The target is a bacterial DUF2071 domain-containing protein.

Target sequence: MRQRWQDLLFLHWKIPVETLQKLIPPDLEIDTFHGEAFIGLVPFTMRDVRPVPFPAFAPLSNFHEINVRTYVRHQGEKPGVWFFSLDAANRLAVGIARTWFKLPYYFAKMSLERQQTEGKAEVIRYSSERIQSSKSSEQSPVSAFSHVEYTPTGFPCPAKPDSLEAFLAERYLLYSVANGSLFRGQVHHTPYPLQPVEIISLSDSLVNAAGVIVPDCPPIAHYASGVNVEIFGLERVL

Starting minibinder: QDSDNFDSEDEDDSEEEEEFVDKFLKAFRKLFPEYQAELEEARREGAESGDEEELQRALQRLEHQFFAKAYAAFLLLRQ

Folding the sequences together gives this model.
């Protein structure tokens, strides 16, 4: 499955390892950077989603996504991403990804707006509001939303090996669980063109909906304009 | 300003689109378990043989066959 990811905002908070470890499958270990663990909130846009060798299919090919995630290992190796939730602005994509990747996708109404004023930095406004479907067997008793305004700053530069930036962004495996079985998928992309970003405003309940209380401090923030991605079919790990 | 809104803005068509989505996803969920089982079998056979190039060709063939079936179901339901 080939796609492009654009306008990625990486927001992270330090969270105690024990808090996160209780929320993930027992077969996975929380991954740490210098003894610290993190929760991530990552809004972005998917473009040109297609299975190879088929062309992009317009009803499925372009949509916004915001995910809540943490970072994990299996048996001390195989670093990857564990997703607490993924909200997407396409009902077909939600249903396909739940089946194909066994991931906790939800349908959301989403938008991204850009404001460029001459002589000023670009402001990006990203909004998400989860929609509860009466035809779905899933239940979401709490309205879940995210609103962020931000301005990319500085210049893009790939993360240095063994840096915090690389730990947070340079992830090439995803993990999921279905019917008591652990699965793993490969995600191939070039290194993110990471750059600094200023957060103008943030109002989010998605992290809390994952069972994590966000510290009263600014997030660690990075922006990337985009990467080309290929995602492979799941493999049973256990 | 530039806005990237991919949601439908025509509420009058949402009921028909929702019905189509439900029917397609039902077909997709019926097709997927056989495909997943074929993938697991192909990976098991590749581990026994050690022929990684043949394994990758087999996995690509299975994916192609699955999406051909899923796309055919999509087109039939659009009619």
């Amino acid at each position: 499955m080939r796609q492009r990811w654009q306008d990625l905002l990486f927001l992270h908070w330090k969270i105690p390892v024990e808090t996160l470890q209780k929320l993930i499958p027992p077969d996975l270990e929380i991954d740490t950077f210098h003894g610290e663990a993190f929760i991530g909130l990552v809004p972005f846009t998917m473009r040109d989603v297609r299975p190879v060798p088929f062309p992009a299919f317009a009803p499925l090919s372009n949509f916004h996504e915001i995910n809540v995630r943490t970072y994990v290992r299996h048996q001390g190796e195989k670093p990857g991403v564990w997703f607490f939730s993924l909200d997407a602005a396409n009902r077909l994509a939600v249903g396909i990804a739940r089946t194909w990747f066994k991931l906790p996708y939800y349908f959301a109404k989403m938008s991204l707006e850009r404001q460029q004023t001459e002589g000023k930095a670009e402001v990006i406004r990203y909004s998400s509001e989860r929609i509860q479907s009466s035809k779905s067997s899933e239940q979401s008793p709490v309205s879940a939303f995210s609103h962020v305004e931000y301005t990319p700053t500085g210049f893009p530069c790939p993360a240095k090996p063994d840096s915090l930036e690389a730990f947070l962004a340079e992830r090439y495996l995803l993990y999921s669980v279905a019917n008591g079985s652990l699965f793993r998928g490969q995600v191939h992309h070039t290194p993110y063109p990471l750059q600094p970003v200023e957060i103008i405003s943030l109002s989010d309940s998605l992290v809390n909906a994952a069972g994590v209380i966000v510290p009263d401090c600014p997030p660690i923030a990075h922006y990337a304009s985009g990467v080309n991605v290929e995602i492979f079919g799941l493999e049973r790990v256990l | 300003q530039d806005s990237d809104n991919f949601d439908s803005e025509d509420e009058d068509d949402s009921e028909e689109e929702e019905e189509f989505v439900d029917k397609f996803l039902k077909a997709f969920r019926k097709l997927f378990p056989e495909y997943q089982a074929e993938l697991e079998e192909a990976r098991r056979e590749g581990a026994e043989s050690g022929d990684e190039e043949e394994l990758q060709r087999a996995l690509q063939r299975l994916e192609h066959q699955f999406f051909a079936k899923a796309y055919a179901a999509f087109l039939l339901l659009r009619q």

Computed structures and rankings, rather than measurements, underlie every contact and outcome described here.

## Variant 1: D2Y/D4I/E40R/E63Q

In the starting binder, strand residue D4 forms a salt bridge with target R47, and helix 1 residue E40 forms another with target R236. Binder D2 and E63 only graze the surface.

Predicted affinity is lower, and the starting design remains the current lead. Y2 and I4 gain backbone hydrogen bonds to target R114 and L112, respectively, but both salt bridges disappear, and R40 and Q63 find no lasting partner. The lost charge pairing probably outweighs the gains.

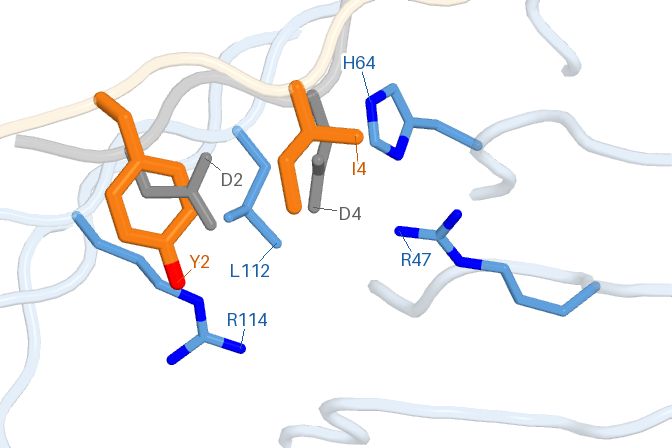
Binder changes D4I/D2Y, with old side chains in gray, new ones in orange, and target R47, H64, L112 and R114 in blue. Only one of the repeated predictions is pictured each time, with dashes for its possible hydrogen bonds; the discussion ignores those that don't recur across predictions.

## Variant 2: E18S/F28M/A68G/F74P

On binder helix 1, E18 pairs with target K135 and F28 rests against target I96 and T99. On helix 2, A68 brushes target F54 and F74 meets target F57.

Computed binding goes down sharply, and the changes are discarded. No reliable complex emerges, so the cause is uncertain. Glycine and proline may destabilize helix 2, while methionine removes an aromatic ring from a hydrophobic contact.

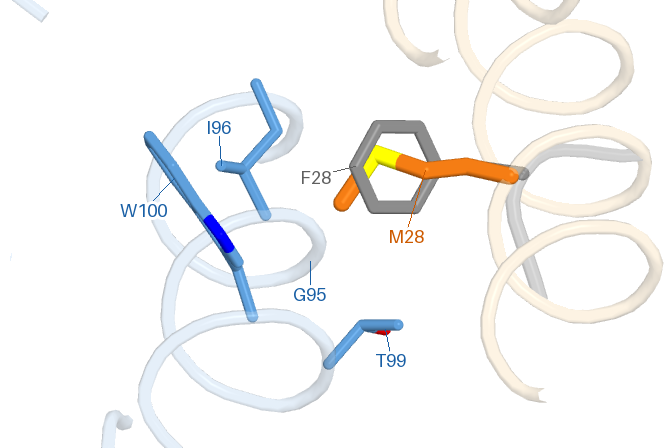
Binder change F28M beside target G95, I96, T99 and W100.

## Variant 3: R29K

Binder R29, on helix 1, makes only marginal contact with target T99. Lysine retains its charge on a smaller side chain.

The variant ranks higher and becomes the current lead. K29 is equally peripheral, but binder Q36 gains a hydrogen bond to target K102, and binder E63 settles against target W100. The benefit therefore appears indirect.

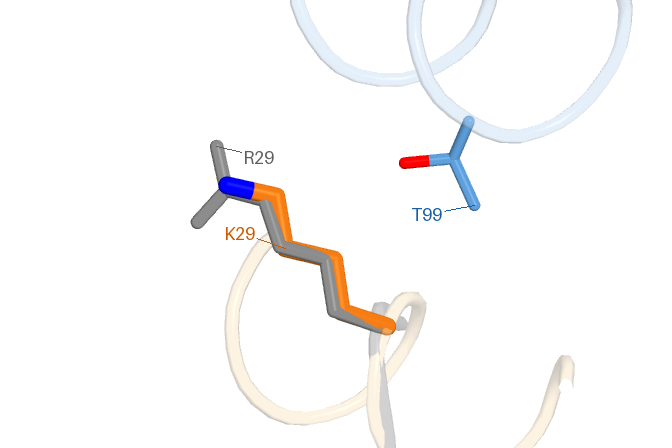
Binder change R29K next to target T99.

## Variant 4: F32H

The ring of binder F32, on helix 1, lies against target T99 and W100.

Histidine is expected to reduce affinity, so F32 stays. H32 reaches the same residues, although binder Q36 loses its hydrogen bond to target K102. This isolated change suggests that a smaller, more polar ring is a poorer partner for the target's tryptophan.

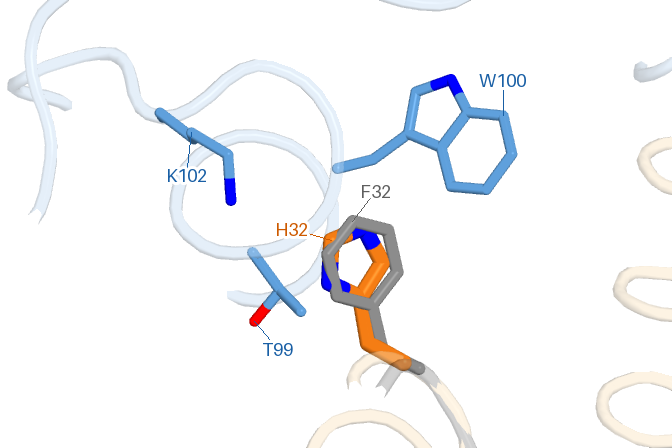
Binder change F32H with target T99, W100 and K102.

## Variant 5: Q1N/E9P/D10G/E40D

Binder Q1 skims target R114 and Q115, loop residues E9 and D10 have no persistent partners, and E40 pairs with target R236.

Predicted affinity is essentially unchanged, and the current lead is retained. N1 lies against target Q115, P9 and G10 remain free, and D40 preserves the salt bridge. Either acidic side chain seems able to reach the target's arginine.

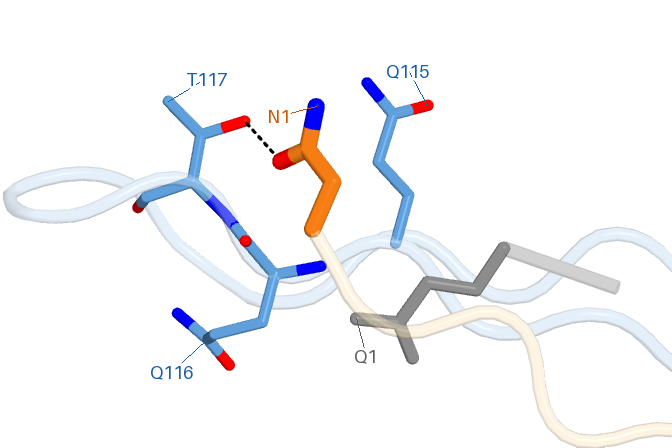
Binder change Q1N near target Q115, Q116 and T117, with the old binder superposed on the new pose.

## Variant 6: Q1S/E19K/R43Q/F67L

Binder R43, on helix 1, hydrogen-bonds to the backbone of target L234 and forms a salt bridge with target E235. On helix 2, F67 contacts target M1, P51, F54 and W100. Binder Q1 and E19 are peripheral.

The predicted effect is neutral, and nothing is carried forward. In a shifted pose, Q43 keeps the hydrogen bond without the salt bridge, L67 meets target P51, V52 and W100, and S1 and K19 are unengaged. Neither the charge at binder position 43 nor the ring at 67 appears essential.

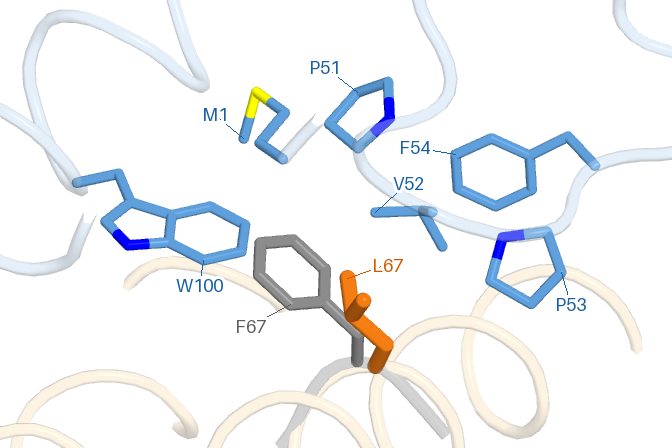
Binder change F67L among target M1, P51, V52, P53, F54 and W100.

## Variant 7: S3A/D10A/D22T/F28L

Binder loop residues S3 and D10 make little or no contact. On helix 1, D22 pairs with target K135, and F28 covers target I96 and T99.

This variant ranks far lower and is dropped. It cannot be placed reliably on the target. Leucine may be unable to replace the broad face of binder F28, although the accompanying changes could also be responsible.

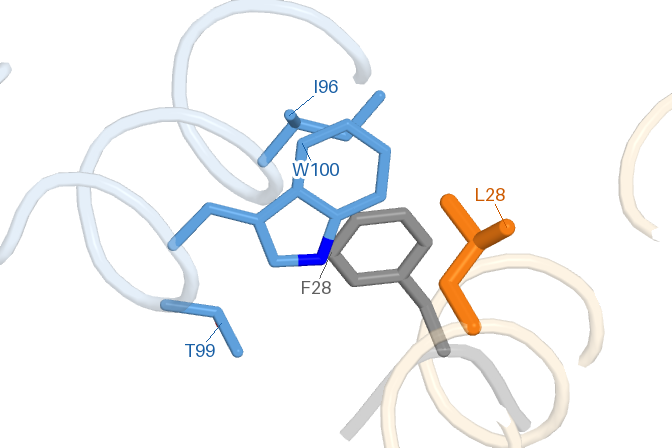
Binder change F28L beside target I96, T99 and W100.

## Variant 8: D2E/Y35F/R43A/Y71F

Binder Y35 and Y71, on separate helices, touch target W100 and F57, respectively. Binder R43 engages target L234 and E235, while D2 grazes target E113.

Predicted affinity is much lower, leaving the current lead in place. Without a dependable pose, the explanation is tentative: alanine cannot make the side-chain hydrogen bond that glutamine preserved at position 43, and the tyrosine hydroxyls may also matter.

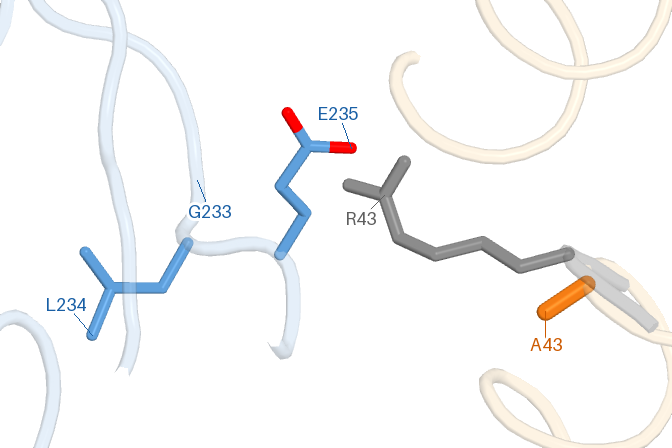
Binder change R43A near target G233, L234 and E235, with the variant superposed on the earlier pose.

## Variant 9: S3R/D4E/K29R/F67I

In the current lead, S3 lightly touches target L112 and E113, D4 has no stable partner, and K29 brushes target T99. Binder F67 occupies the patch formed by target M1, P51, F54 and W100.

Computed binding goes up, making this the current lead, with arginine restored at position 29. R3 forms a salt bridge with target E113, while E4 pairs with target R47 and makes backbone hydrogen bonds to target H64 and L112. R29 rests on target T99, and I67 retains the hydrophobic patch except for target M1. Complementary charges around the binder's strand plausibly help, though no change is isolated.

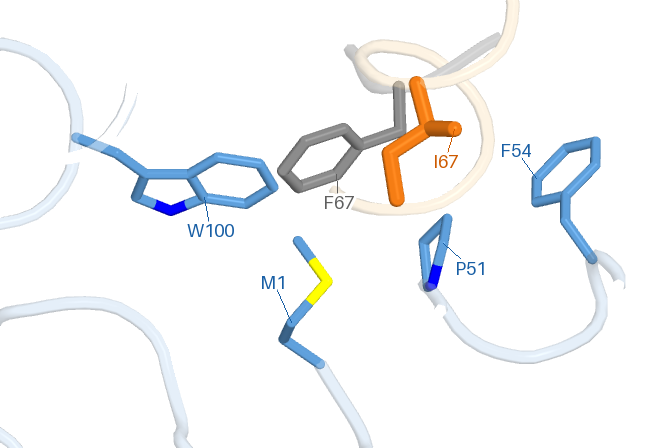
Binder change F67I with target M1, P51, F54 and W100.

## Variant 10: D2Q/D22W/F32I/Y35M

Binder D2 now shares a backbone hydrogen bond with target R114, and D22 pairs with target K135. Binder F32 and Y35 both lean on target W100, with F32 also reaching target T99.

The predicted effect is strongly negative, and the changes are set aside. No trustworthy arrangement is found. Removing both aromatic rings beside target W100 is a plausible cause, consistent with the result for F32H.

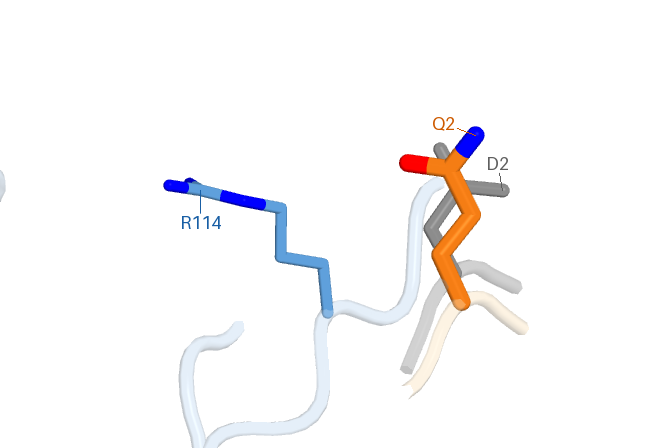
Binder change D2Q next to target R114.

## Variant 11: D2N/L25T/F28M/F32K

Binder L25, F28 and F32 form a hydrophobic stripe on helix 1, facing target G95, I96, T99 and W100. Binder D2 bonds through its backbone to target R114.

These changes are expected to reduce affinity greatly and are not adopted. The binder's placement is unresolved, but polar threonine and charged lysine probably suit this largely nonpolar surface poorly, and the F28 ring is again missing.

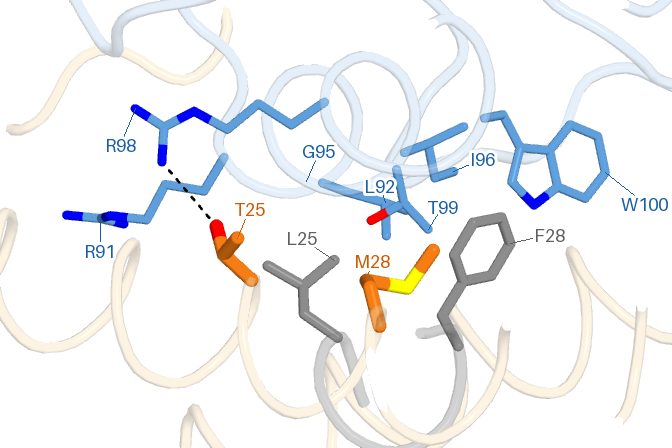
Binder changes F28M/L25T along target R91, L92, G95, I96, R98, T99 and W100.

## Variant 12: Q1N/S8G/V21I/Y71I

In the binder's loops, Q1 contacts target Q115 and S8 skims target A89, R91 and F107. In its helices, V21 meets target R91 and L92, and Y71 meets target F57.

Computed binding stays about level, so the current lead stands. I21 keeps the same partners, I71 moves to target F54, and N1 and G8 make little or no contact. These helical sites seem to tolerate isoleucine. Binder D22 also loses its salt bridge to target K135, suggesting that this pairing is dispensable.

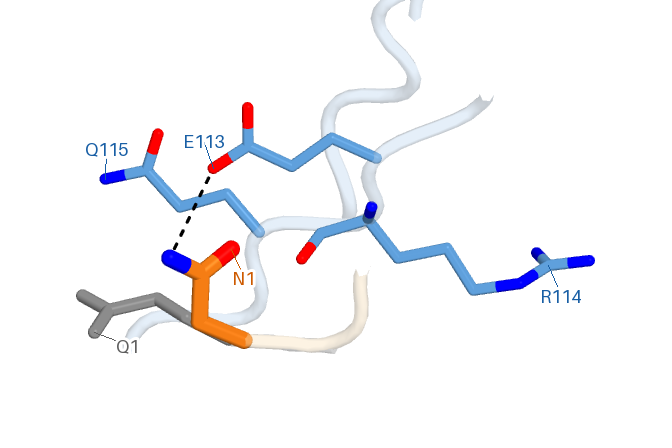
Binder change Q1N beside target E113, R114 and Q115.

## Variant 13: N5D/V21I/F32H/H64M

Binder strand residue N5 touches target S111, V21 touches target R91 and L92, and F32 touches target T99 and W100. The binder's own H64, on helix 2, hydrogen-bonds to the backbone of target V52 and rests on target P53.

The variant ranks lower and is not kept. D5 makes only glancing contacts, I21 retains just target R91, and M64 keeps its packing but loses the hydrogen bond. H32 holds the same partners, yet its earlier penalty suggests that it contributes to the decline.

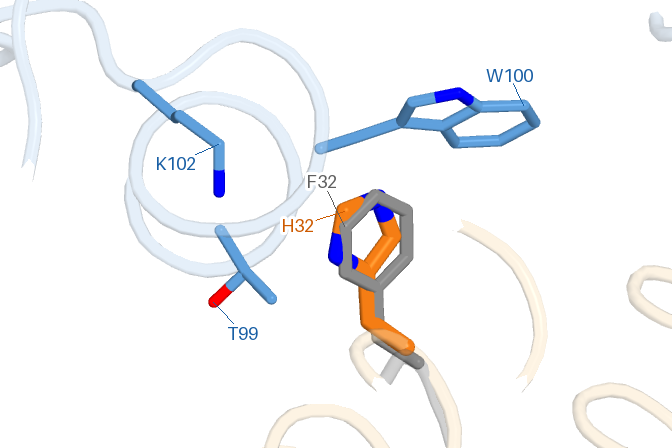
Binder change F32H near target T99, W100 and K102.

## Variant 14: E9F/E18Q/R43N/F66K

Binder E9 now pairs with target R91 and lies against target F107, while E18 is peripheral. Binder R43 engages target G233 and E235, and F66, on helix 2, contacts target W100.

Predicted affinity is far lower, and the current lead is unchanged. With no credible pose, the new contacts are unknown. Lysine may bring an unfavorable charge into the aromatic cluster around target W100, and asparagine may be too short to reach the target backbone.

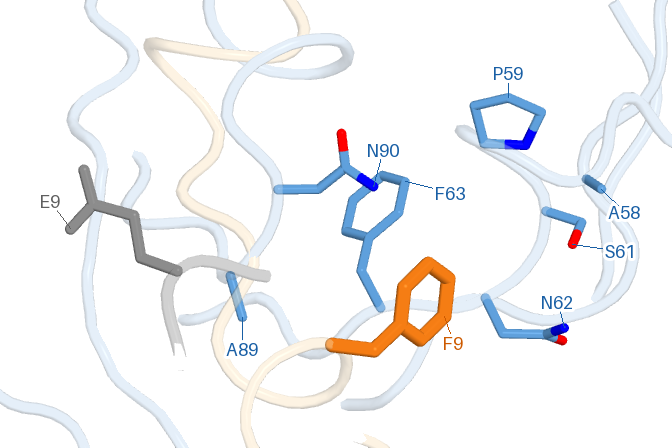
Binder change E9F near target P59, N62, F63, A89 and N90, with the variant superposed on the earlier pose.

## Variant 15: Q1N/D13Y/V21I/F74Y

Binder loop residue D13 has no lasting contact. Binder Q1 touches target Q115, V21 meets target R91 and L92, and F74 rests on target F57.

The predicted effect is positive, and the variant becomes the current lead. Y13 lies against target R91 and F107 and hydrogen-bonds to the R91 backbone. I21 and Y74 keep their partners, while N1 disengages. The pose shifts, pairing binder D12 with target K109 at the expense of contacts from binder residues 2 to 4. Because Q1N and V21I appeared together in a neutral variant, Y13, which offers both a ring and a hydroxyl, is the likeliest contributor, although F74Y cannot be excluded.

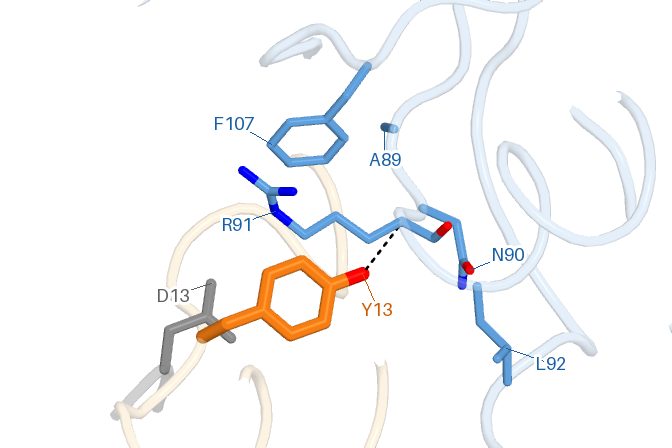
Binder change D13Y with target A89, N90, R91, L92 and F107.

## The final design and the target's preferences

Variant 15 is the best design overall and ranks far higher than the start. It carries Q1N/S3R/D4E/D13Y/V21I/F67I/F74Y, and its interface is predicted with confidence.

Final sequence: NDRENFDSEDEDYSEEEEEFIDKFLKAFRKLFPEYQAELEEARREGAESGDEEELQRALQRLEHQFIAKAYAAYLLLRQ

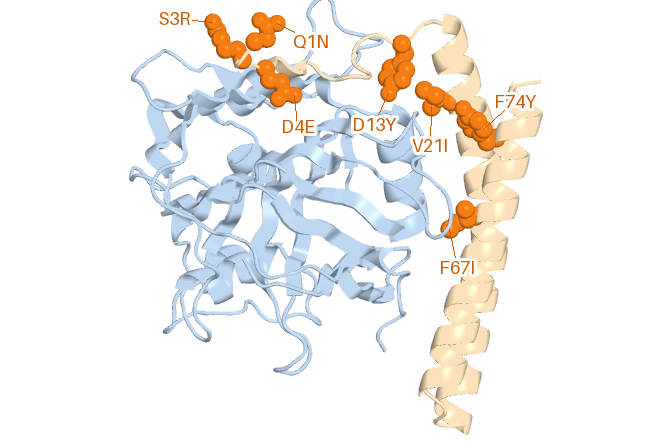
The final complex, with the target in pale blue, the binder in pale orange, and side chains that differ from the start as orange spheres.

The predictions favor a hydrophobic helical face, formed by binder I21, F24, L25, F28, F32 and Y35, against the target's helical stretch from R91 to W100, with binder F66 joining at the tryptophan. The preference for phenylalanine over histidine at position 32 is shown directly, whereas the value of rings at 28, 35 and 66 is inferred from combined changes. Helix 2 appears more permissive toward target P51 to F57, accepting aliphatic residues at 67 and 71 and either phenylalanine or tyrosine at 74.

Around this core, the predictions favor a binder with tyrosine at 13 beside target R91 and F107, an acid at 40 for target R236, and a long hydrogen-bond donor at 43 for the target backbone near L234. Binder R3 and E4 accompany a predicted gain, although their salt bridges do not persist in the final pose. The changes to avoid, on this largely combined evidence, are polar or charged replacements in the hydrophobic face, loss of its aromatic rings, charge reversal at 40, short side chains at 43, and glycine or proline within helix 2.